# Side-chain swaps in a minibinder against a bacterial DUF2190 family protein

The starting design was an 89-residue minibinder that laid a helix and several strands against a strand-rich surface of its target, a bacterial DUF2190 family protein. All structures and binding outcomes here were predictions, with no experiments behind them.

Target sequence: MQYASFTTGTVVTNAAGTAEVGVVIPYRARIVEVRIVDFDGIAADNTDYVDSDVTGTTGYDSRAANQGALTADTSISLTVDPANAIVAAGGNLKFVVAKGGSGKATEAAVTWFVQPIN

Starting binder: SDSNQQEVKVNVSPLTLMIKMEKAMPLSFPAFSSNVKIKTEKSKDKLKIKVDLDGLNKIFTFEILSDKKLKLIQETEGLPSVEQIYIKQ

Predicted complex (target, then binder):
């Protein structure tokens, strides 16, 4: 069984808006696990929040009761979305962060673990 | 030209990004298995991280190119590598 991985990181400004990072992969693959590490912590907060799209997952939303806060310097698995788990060759594994309110700057890394597909 | 190279805009310095991505490795890879081995080679402007996990032989190669640019090569044995240039805004 062969796995590959891709890791990226980002910093989101204190202002409302979006930022994104990603990695374009040169081969078709199935996403099997995705992990997020936040370095500063993200508080659960409906006013100053982070809402993230992460390729192949249901994303991360700091407002959601079932995701909520992230503890600094820990990792959690994101839920893989089976309907979107296949990435074409040349596809972009993206981590898109949207901030609402005045929000704390967020710095996180996302790692995708994939199985290449012929 | 390199068909696997991409530029990635970030709002952190090359040094900060390199330190943070190095910190992320042990937090991200142990999630798969207890058999993860991670070896690090560091010098002034370069960092190489080798991850040995059953079915995964991964190499991260970082090089600070300037005060605004960090080069990262992600290699997996037997697969094409990916090269990114992180550019501080």
């Amino acid at each position: 069984m062969q796995y590959a991985s891709f890791t990226t990181g980002t910093v989101v400004t204190n202002a409302a808006g979006t930022a994104e990072v990603g990695v374009v992969i040169p081969y078709r693959a199935r996403i099997v696990e995705v992990r997020i590490v936040d370095f500063d912590g993200i508080a659960a907060d409906n006013t100053d929040y982070v809402d993230s799209d992460v390729t192949g997952t249901t994303g991360y939303d700091s407002r959601a009761a079932n995701q909520g806060a992230l503890t600094a310097d820990t990792s959690i698995s994101l839920t893989v979305d089976p309907a979107n788990a296949i990435v074409a060759a040349g596809g972009n594994l993206k981590f898109v962060v949207a901030k609402g309110g005045s929000g704390k700057a967020t710095e996180a890394a996302v790692t995708w673990f994939v199985q290449p597909i012929n | 030209s390199d068909s696997n190279q991409q530029e990635v805009k970030v709002n952190v310095s090359p040094l900060t990004l390199m330190i943070k991505m190095e910190k992320a490795m042990p937090l991200s890879f142990p999630a798969f298995s207890s058999n993860v081995k991670i070896k690090t080679e560091k010098s002034k402007d370069k960092l190489k991280i080798k991850v040995d996990l059953d079915g995964l032989n991964k190499i991260f190669t970082f090089e600070i190119l300037s005060d605004k640019k960090l080069k990262l090569i992600q290699e997996t044995e037997g697969l094409p590598s990916v090269e990114q240039i992180y550019i501080k805004q």

The binder's helix reached from the target's Phe39, with its acidic neighbours Asp73 and Glu107, across to Phe113. The binder's strands offered side-chain hydrogen bonds to the target stretches Ser5 to Thr8 and Gly22 to Val24, while a binder loop rested on the target's Pro26, Tyr27 and Pro116.

## The binder's strands and N-terminus

The first trial was Y86F, which on this prediction would make binding much weaker. The binder's Tyr86, on its last strand, had hydrogen-bonded to the target's Thr8, whereas phenylalanine only grazed Thr8 and Gly9. Contacts also rearranged as far away as the helix. Since the swap removed only the hydroxyl, that hydrogen bond probably helped seat the binder.

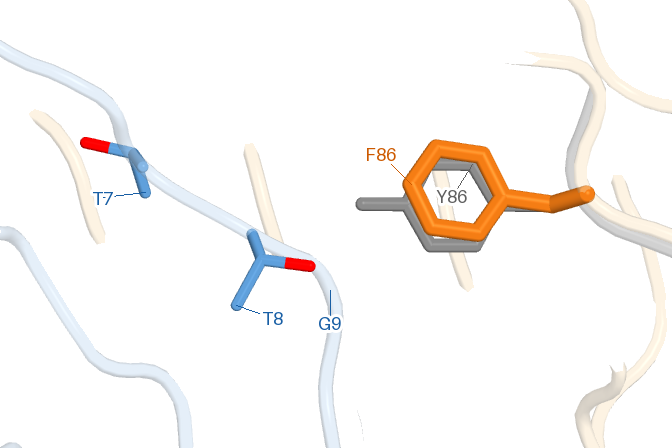
Y86F beside target Thr7, Thr8 and Gly9, with the old side chain in gray, the new one in orange and target residues in blue. Only one of the repeated predictions is pictured each time, with dashes for its possible hydrogen bonds; the text goes by what most predictions agree on, which may be fewer bonds.

With N4V engineered into the binder, the target was predicted to find it a looser partner. Asn4, in the binder's N-terminal loop, had only brushed the target's Pro26, and valine packed against both Val24 and Pro26. The contacts did not explain the decline, since the variant gained packing here and elsewhere.

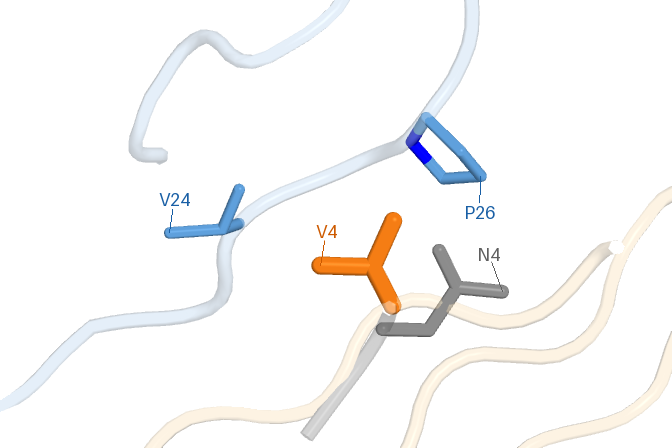
N4V near target Val24 and Pro26.

With Q74S included, the binder was expected to fall far short of the running best, still the starting design. Gln74, on the binder's fifth strand, had lain against the target's Phe6 and hydrogen-bonded to the backbone of Thr7. Serine made only glancing contact with target Ser5. Although also polar, it was presumably too short to do either job.

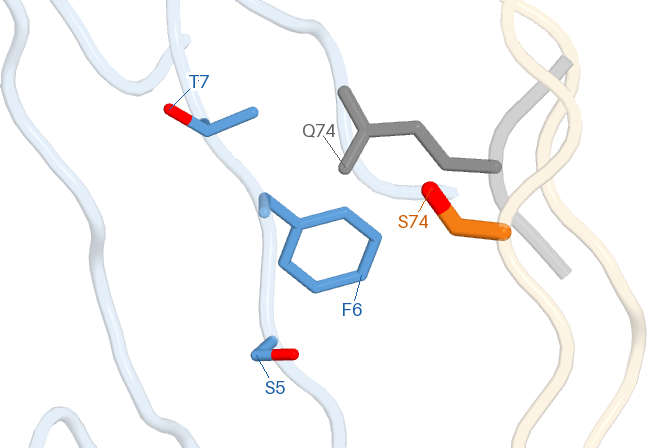
Q74S facing target Ser5, Phe6 and Thr7.

V10K, on the binder's first strand, was expected to lower affinity sharply. Val10 had hardly touched the target's Val21, while lysine reached the backbone of target Thr10 with a hydrogen bond. Contacts shifted elsewhere too. The new bond may not have repaid the cost of replacing a strand-favoring side chain with a flexible, charged one.

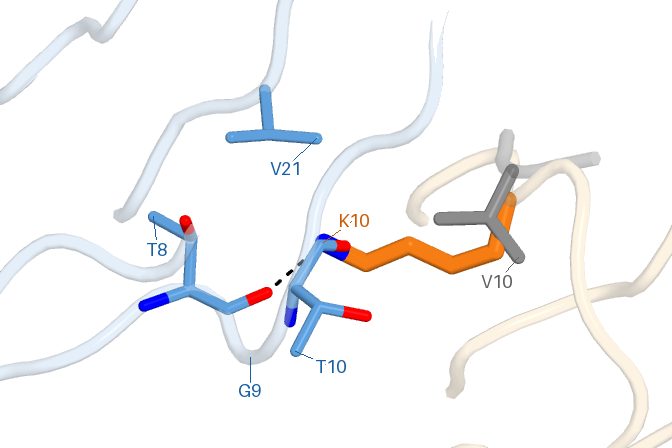
V10K among target Thr8, Gly9, Thr10 and Val21.

## The helix face

Introducing K23V greatly lowered the binder's predicted affinity. Lys23 on the helix had packed against the target's Phe39 and formed a salt bridge with Asp73. Valine lost the bridge and scarcely reached the ring. Lysine seemed suited to this spot because it offered both a long hydrocarbon stem and a positive tip.

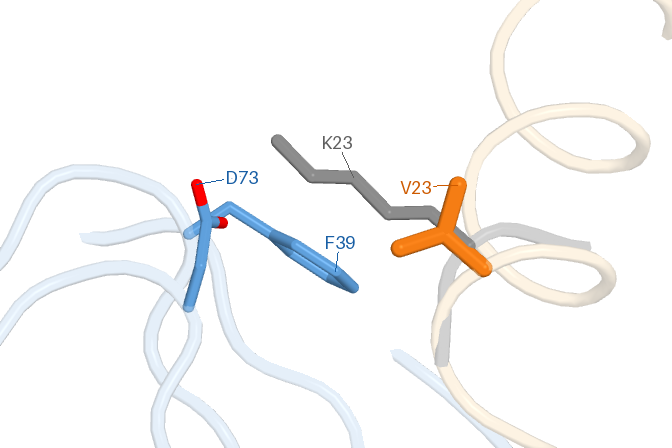
K23V next to target Phe39 and Asp73.

For the A24E variant, binding was expected to drop steeply relative to the running best. The binder's Ala24 had sat against the target's Phe39, but with glutamate the binder could not be placed reliably, so there were no new contacts to read. A larger, negative side chain may have been hard to fit beside that ring and the target's Glu107.

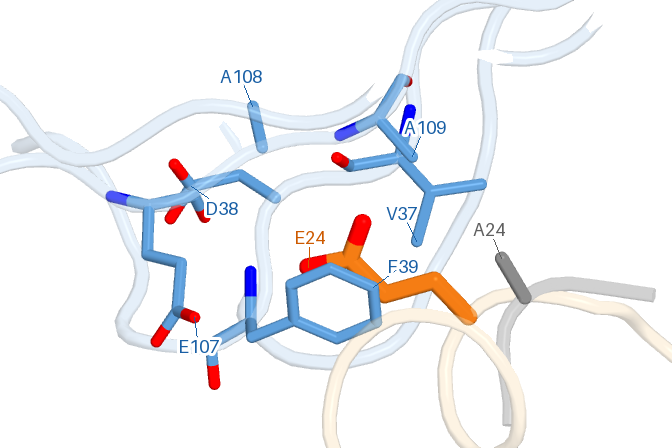
A24E laid onto the earlier design's pose, with target Val37 to Phe39 and Glu107 to Ala109.

The prediction for S28G was that it would make binding far weaker. The binder's Ser28 had hydrogen-bonded to the target's Thr111, and glycine left only faint contact with Arg35, Thr111 and Phe113. Losing the polar side chain was one likely cost, and glycine's tendency to loosen a helix may have been another.

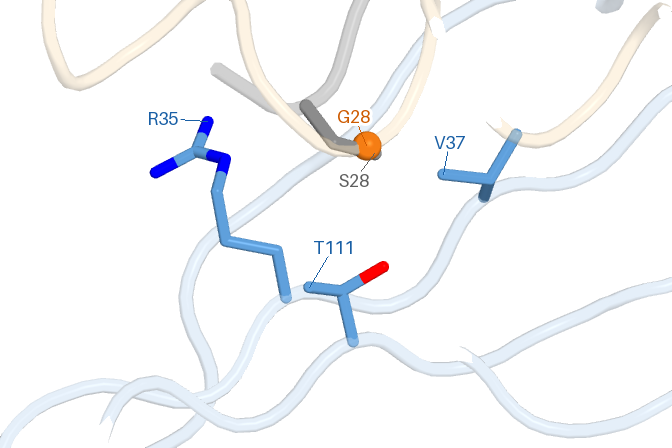
S28G facing target Arg35, Val37 and Thr111.

With K23E built in, the target was predicted to find the binder a much looser partner. Like valine before it, glutamate lost the salt bridge to target Asp73 and most of the packing on Phe39. It may also have repelled Asp73, but the neutral swap had fared badly too, so the loss of lysine's contacts was the simpler explanation for both.

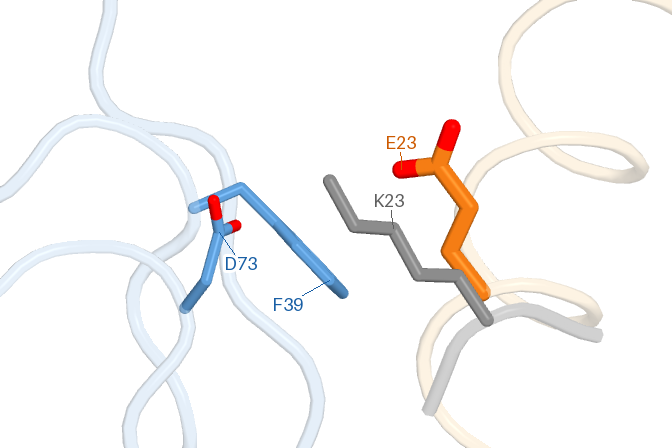
K23E next to target Phe39 and Asp73.

## The C-terminal strand and the loop before it

As long as it carried Y86L, the binder was expected to underperform the running best by a wide margin. Leucine gave up the hydrogen bond to target Thr8 and found no lasting contact in its place, and the binder shifted on the target. Together with Y86F, this suggested that hydrophobic bulk could not stand in for tyrosine's hydroxyl.

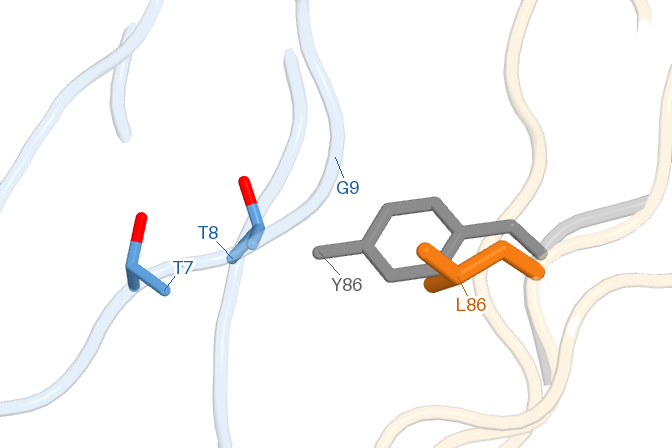
Y86L beside target Thr7, Thr8 and Gly9.

L79A was expected to cut affinity for the target severely. Leu79, in the loop ahead of the binder's last strand, had nestled against the target's Tyr27 and Pro116. With alanine, no trustworthy arrangement of the complex emerged. The leucine plausibly served as a hydrophobic anchor on those rings, which a methyl group could not cover.

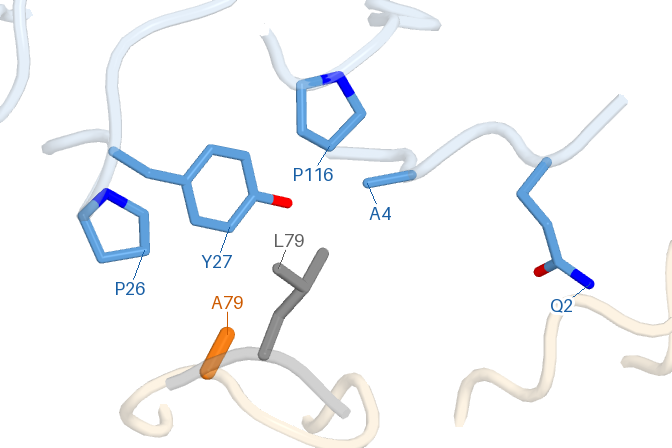
L79A among target Gln2, Ala4, Pro26, Tyr27 and Pro116.

## Along the helix

Introducing P26L raised the binder's predicted affinity, and this variant became the running best. Neither proline nor leucine at binder position 26 kept in contact with the target, so the effect appeared indirect. Proline lacks the backbone NH used in helical hydrogen bonding, and replacing it may have let the helix settle differently.

Nearby contacts did change. The binder's Met21 gained packing on target Thr8, its Ala24 moved from target Phe39 to Val37, and its Ser28 came to rest against target Arg35. Hydrogen bonds were lost between binder Ser28 and target Thr111, and between the backbone of binder Leu27 and target Ser75.

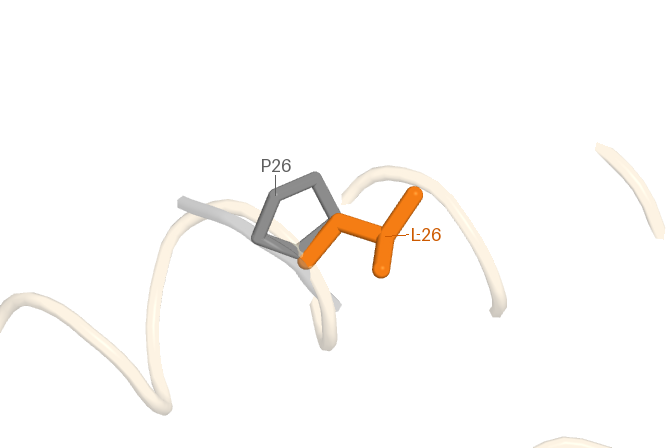
P26L in the binder, with no target residue close enough to be drawn.

Once M21Q was added on top of P26L, binding was expected to stay about level with the running best, and the swap was not kept. Glutamine packed against the target's Thr7 and Thr8 just as the binder's Met21 had. The side chains are similar in length, so reach may have counted for more than polarity on this partly polar surface.

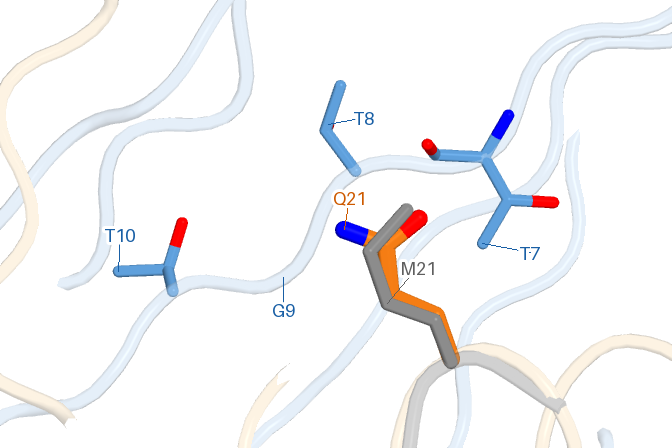
M21Q alongside target Thr7, Thr8, Gly9 and Thr10.

## Strand and loop contacts near the target's N-terminal region

On the next prediction, Q6K would make binding little different, so it was left out. Gln6, on the binder's first strand, had packed against the target's Val24 and hydrogen-bonded to its backbone. Lysine held no consistent contact, but the binder's neighbouring Gln5 took up packing on Val24, which may have offset the loss.

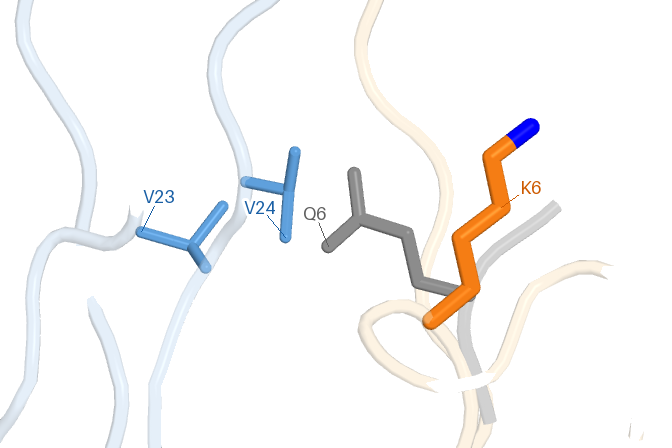
Q6K near target Val23 and Val24.

With K58Q engineered in, the target was predicted to find the binder an essentially unchanged partner. In the running best, Lys58 on the fourth strand had hydrogen-bonded to the backbone of target Tyr3 and packed against Ala4. Glutamine kept that packing and bonded instead to the backbone and side chain of target Ser5. It looked like an even trade, and lysine stayed.

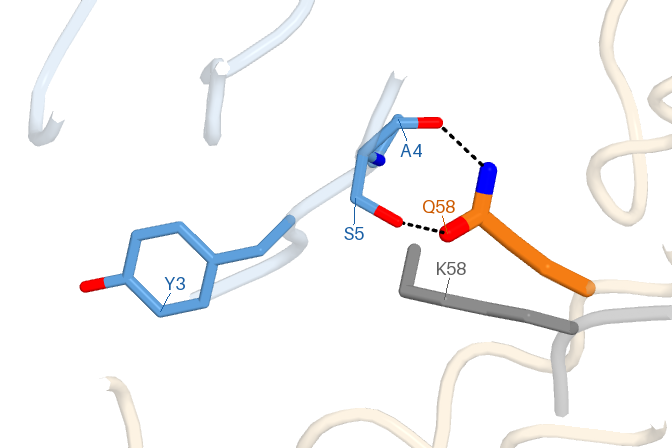
K58Q facing target Tyr3, Ala4 and Ser5.

With P80M included, the binder was expected to track the running best closely. Pro80 in the binder's loop had leaned on the target's Tyr27, and methionine leaned on the target's Pro26 instead. One nonpolar contact apparently substituted for another, and the swap was not carried forward.

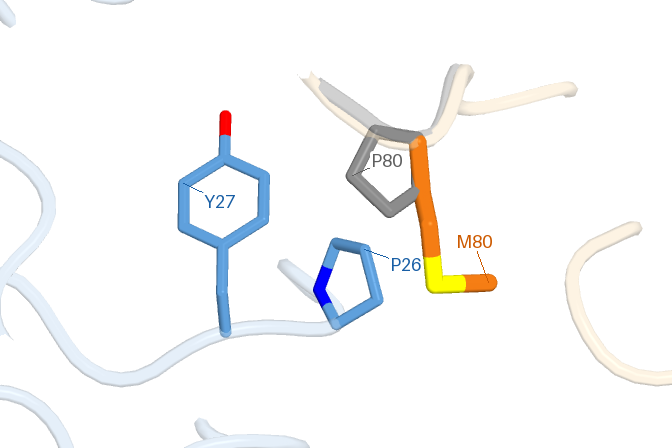
P80M beside target Pro26 and Tyr27.

## The helix opposite the target's Arg35

S28N was expected to raise affinity for the target, and it was kept alongside P26L. In the running best, the binder's Ser28 had packed against target Arg35 and hydrogen-bonded to Ser75. Asparagine preserved both contacts, added hydrogen bonds to Thr111 and the backbone of Arg35, and also packed against Thr111.

Its longer side chain, with an amide that can both donate and accept, probably bridged target segments that serine could not reach together. Elsewhere, binder Leu53 gained packing on target Phe113, while binder Ala24 lost its contact with target Val37.

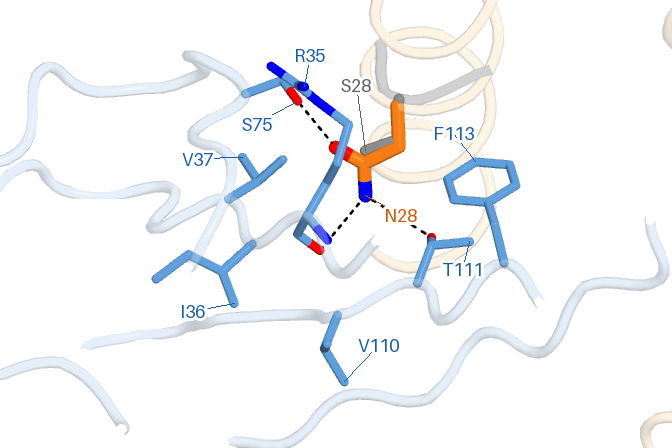
S28N among target Arg35, Ile36, Val37, Ser75, Val110, Thr111 and Phe113.

## The whole interface

The best design overall was P26L/S28N, which was predicted to bind far better than the start and had a confidently modelled interface.

Final binder: SDSNQQEVKVNVSPLTLMIKMEKAMLLNFPAFSSNVKIKTEKSKDKLKIKVDLDGLNKIFTFEILSDKKLKLIQETEGLPSVEQIYIKQ

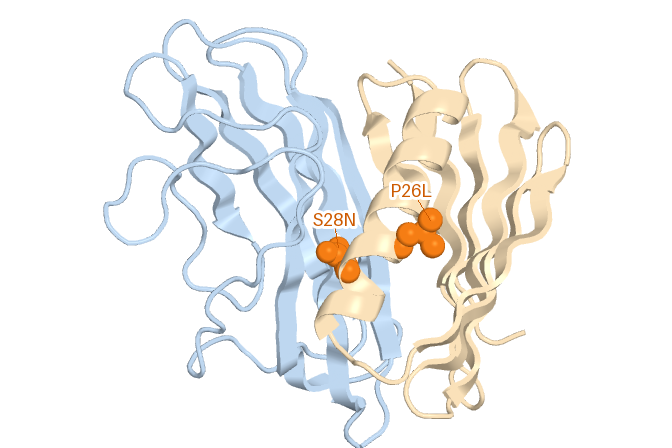
The whole final complex, with the target in pale blue, the binder in pale orange and the P26L/S28N side chains as orange spheres.

On the binder's helix, the predictions favored a long, positive side chain at position 23, against the target's Phe39 and Asp73, and small alanine over glutamate at 24. They preferred leucine to proline at 26, even without direct target contact. At 28 they favored a polar side chain able to link the target's Arg35, Ser75 and Thr111. Asparagine did best there, although it was tried only together with P26L.

Beyond the helix, the modelled interface relied on the binder's Gln74 for a long polar reach to the backbone of target Thr7, on Tyr86 for a hydroxyl at target Thr8, and on Leu79 for hydrophobic bulk against target Tyr27 and Pro116. Binder positions 6, 21, 58 and 80 each tolerated the one alternative tried. Other contacts, including those of the binder's Lys20 and Phe32, went untested.

The predictions argued against trimming the side chains at binder positions 28, 74 and 79, replacing the lysine at 23, putting an acid at 24 or dropping the hydroxyl at 86. They also disfavored valine at 4 and lysine at 10, even though each made new contact with the target.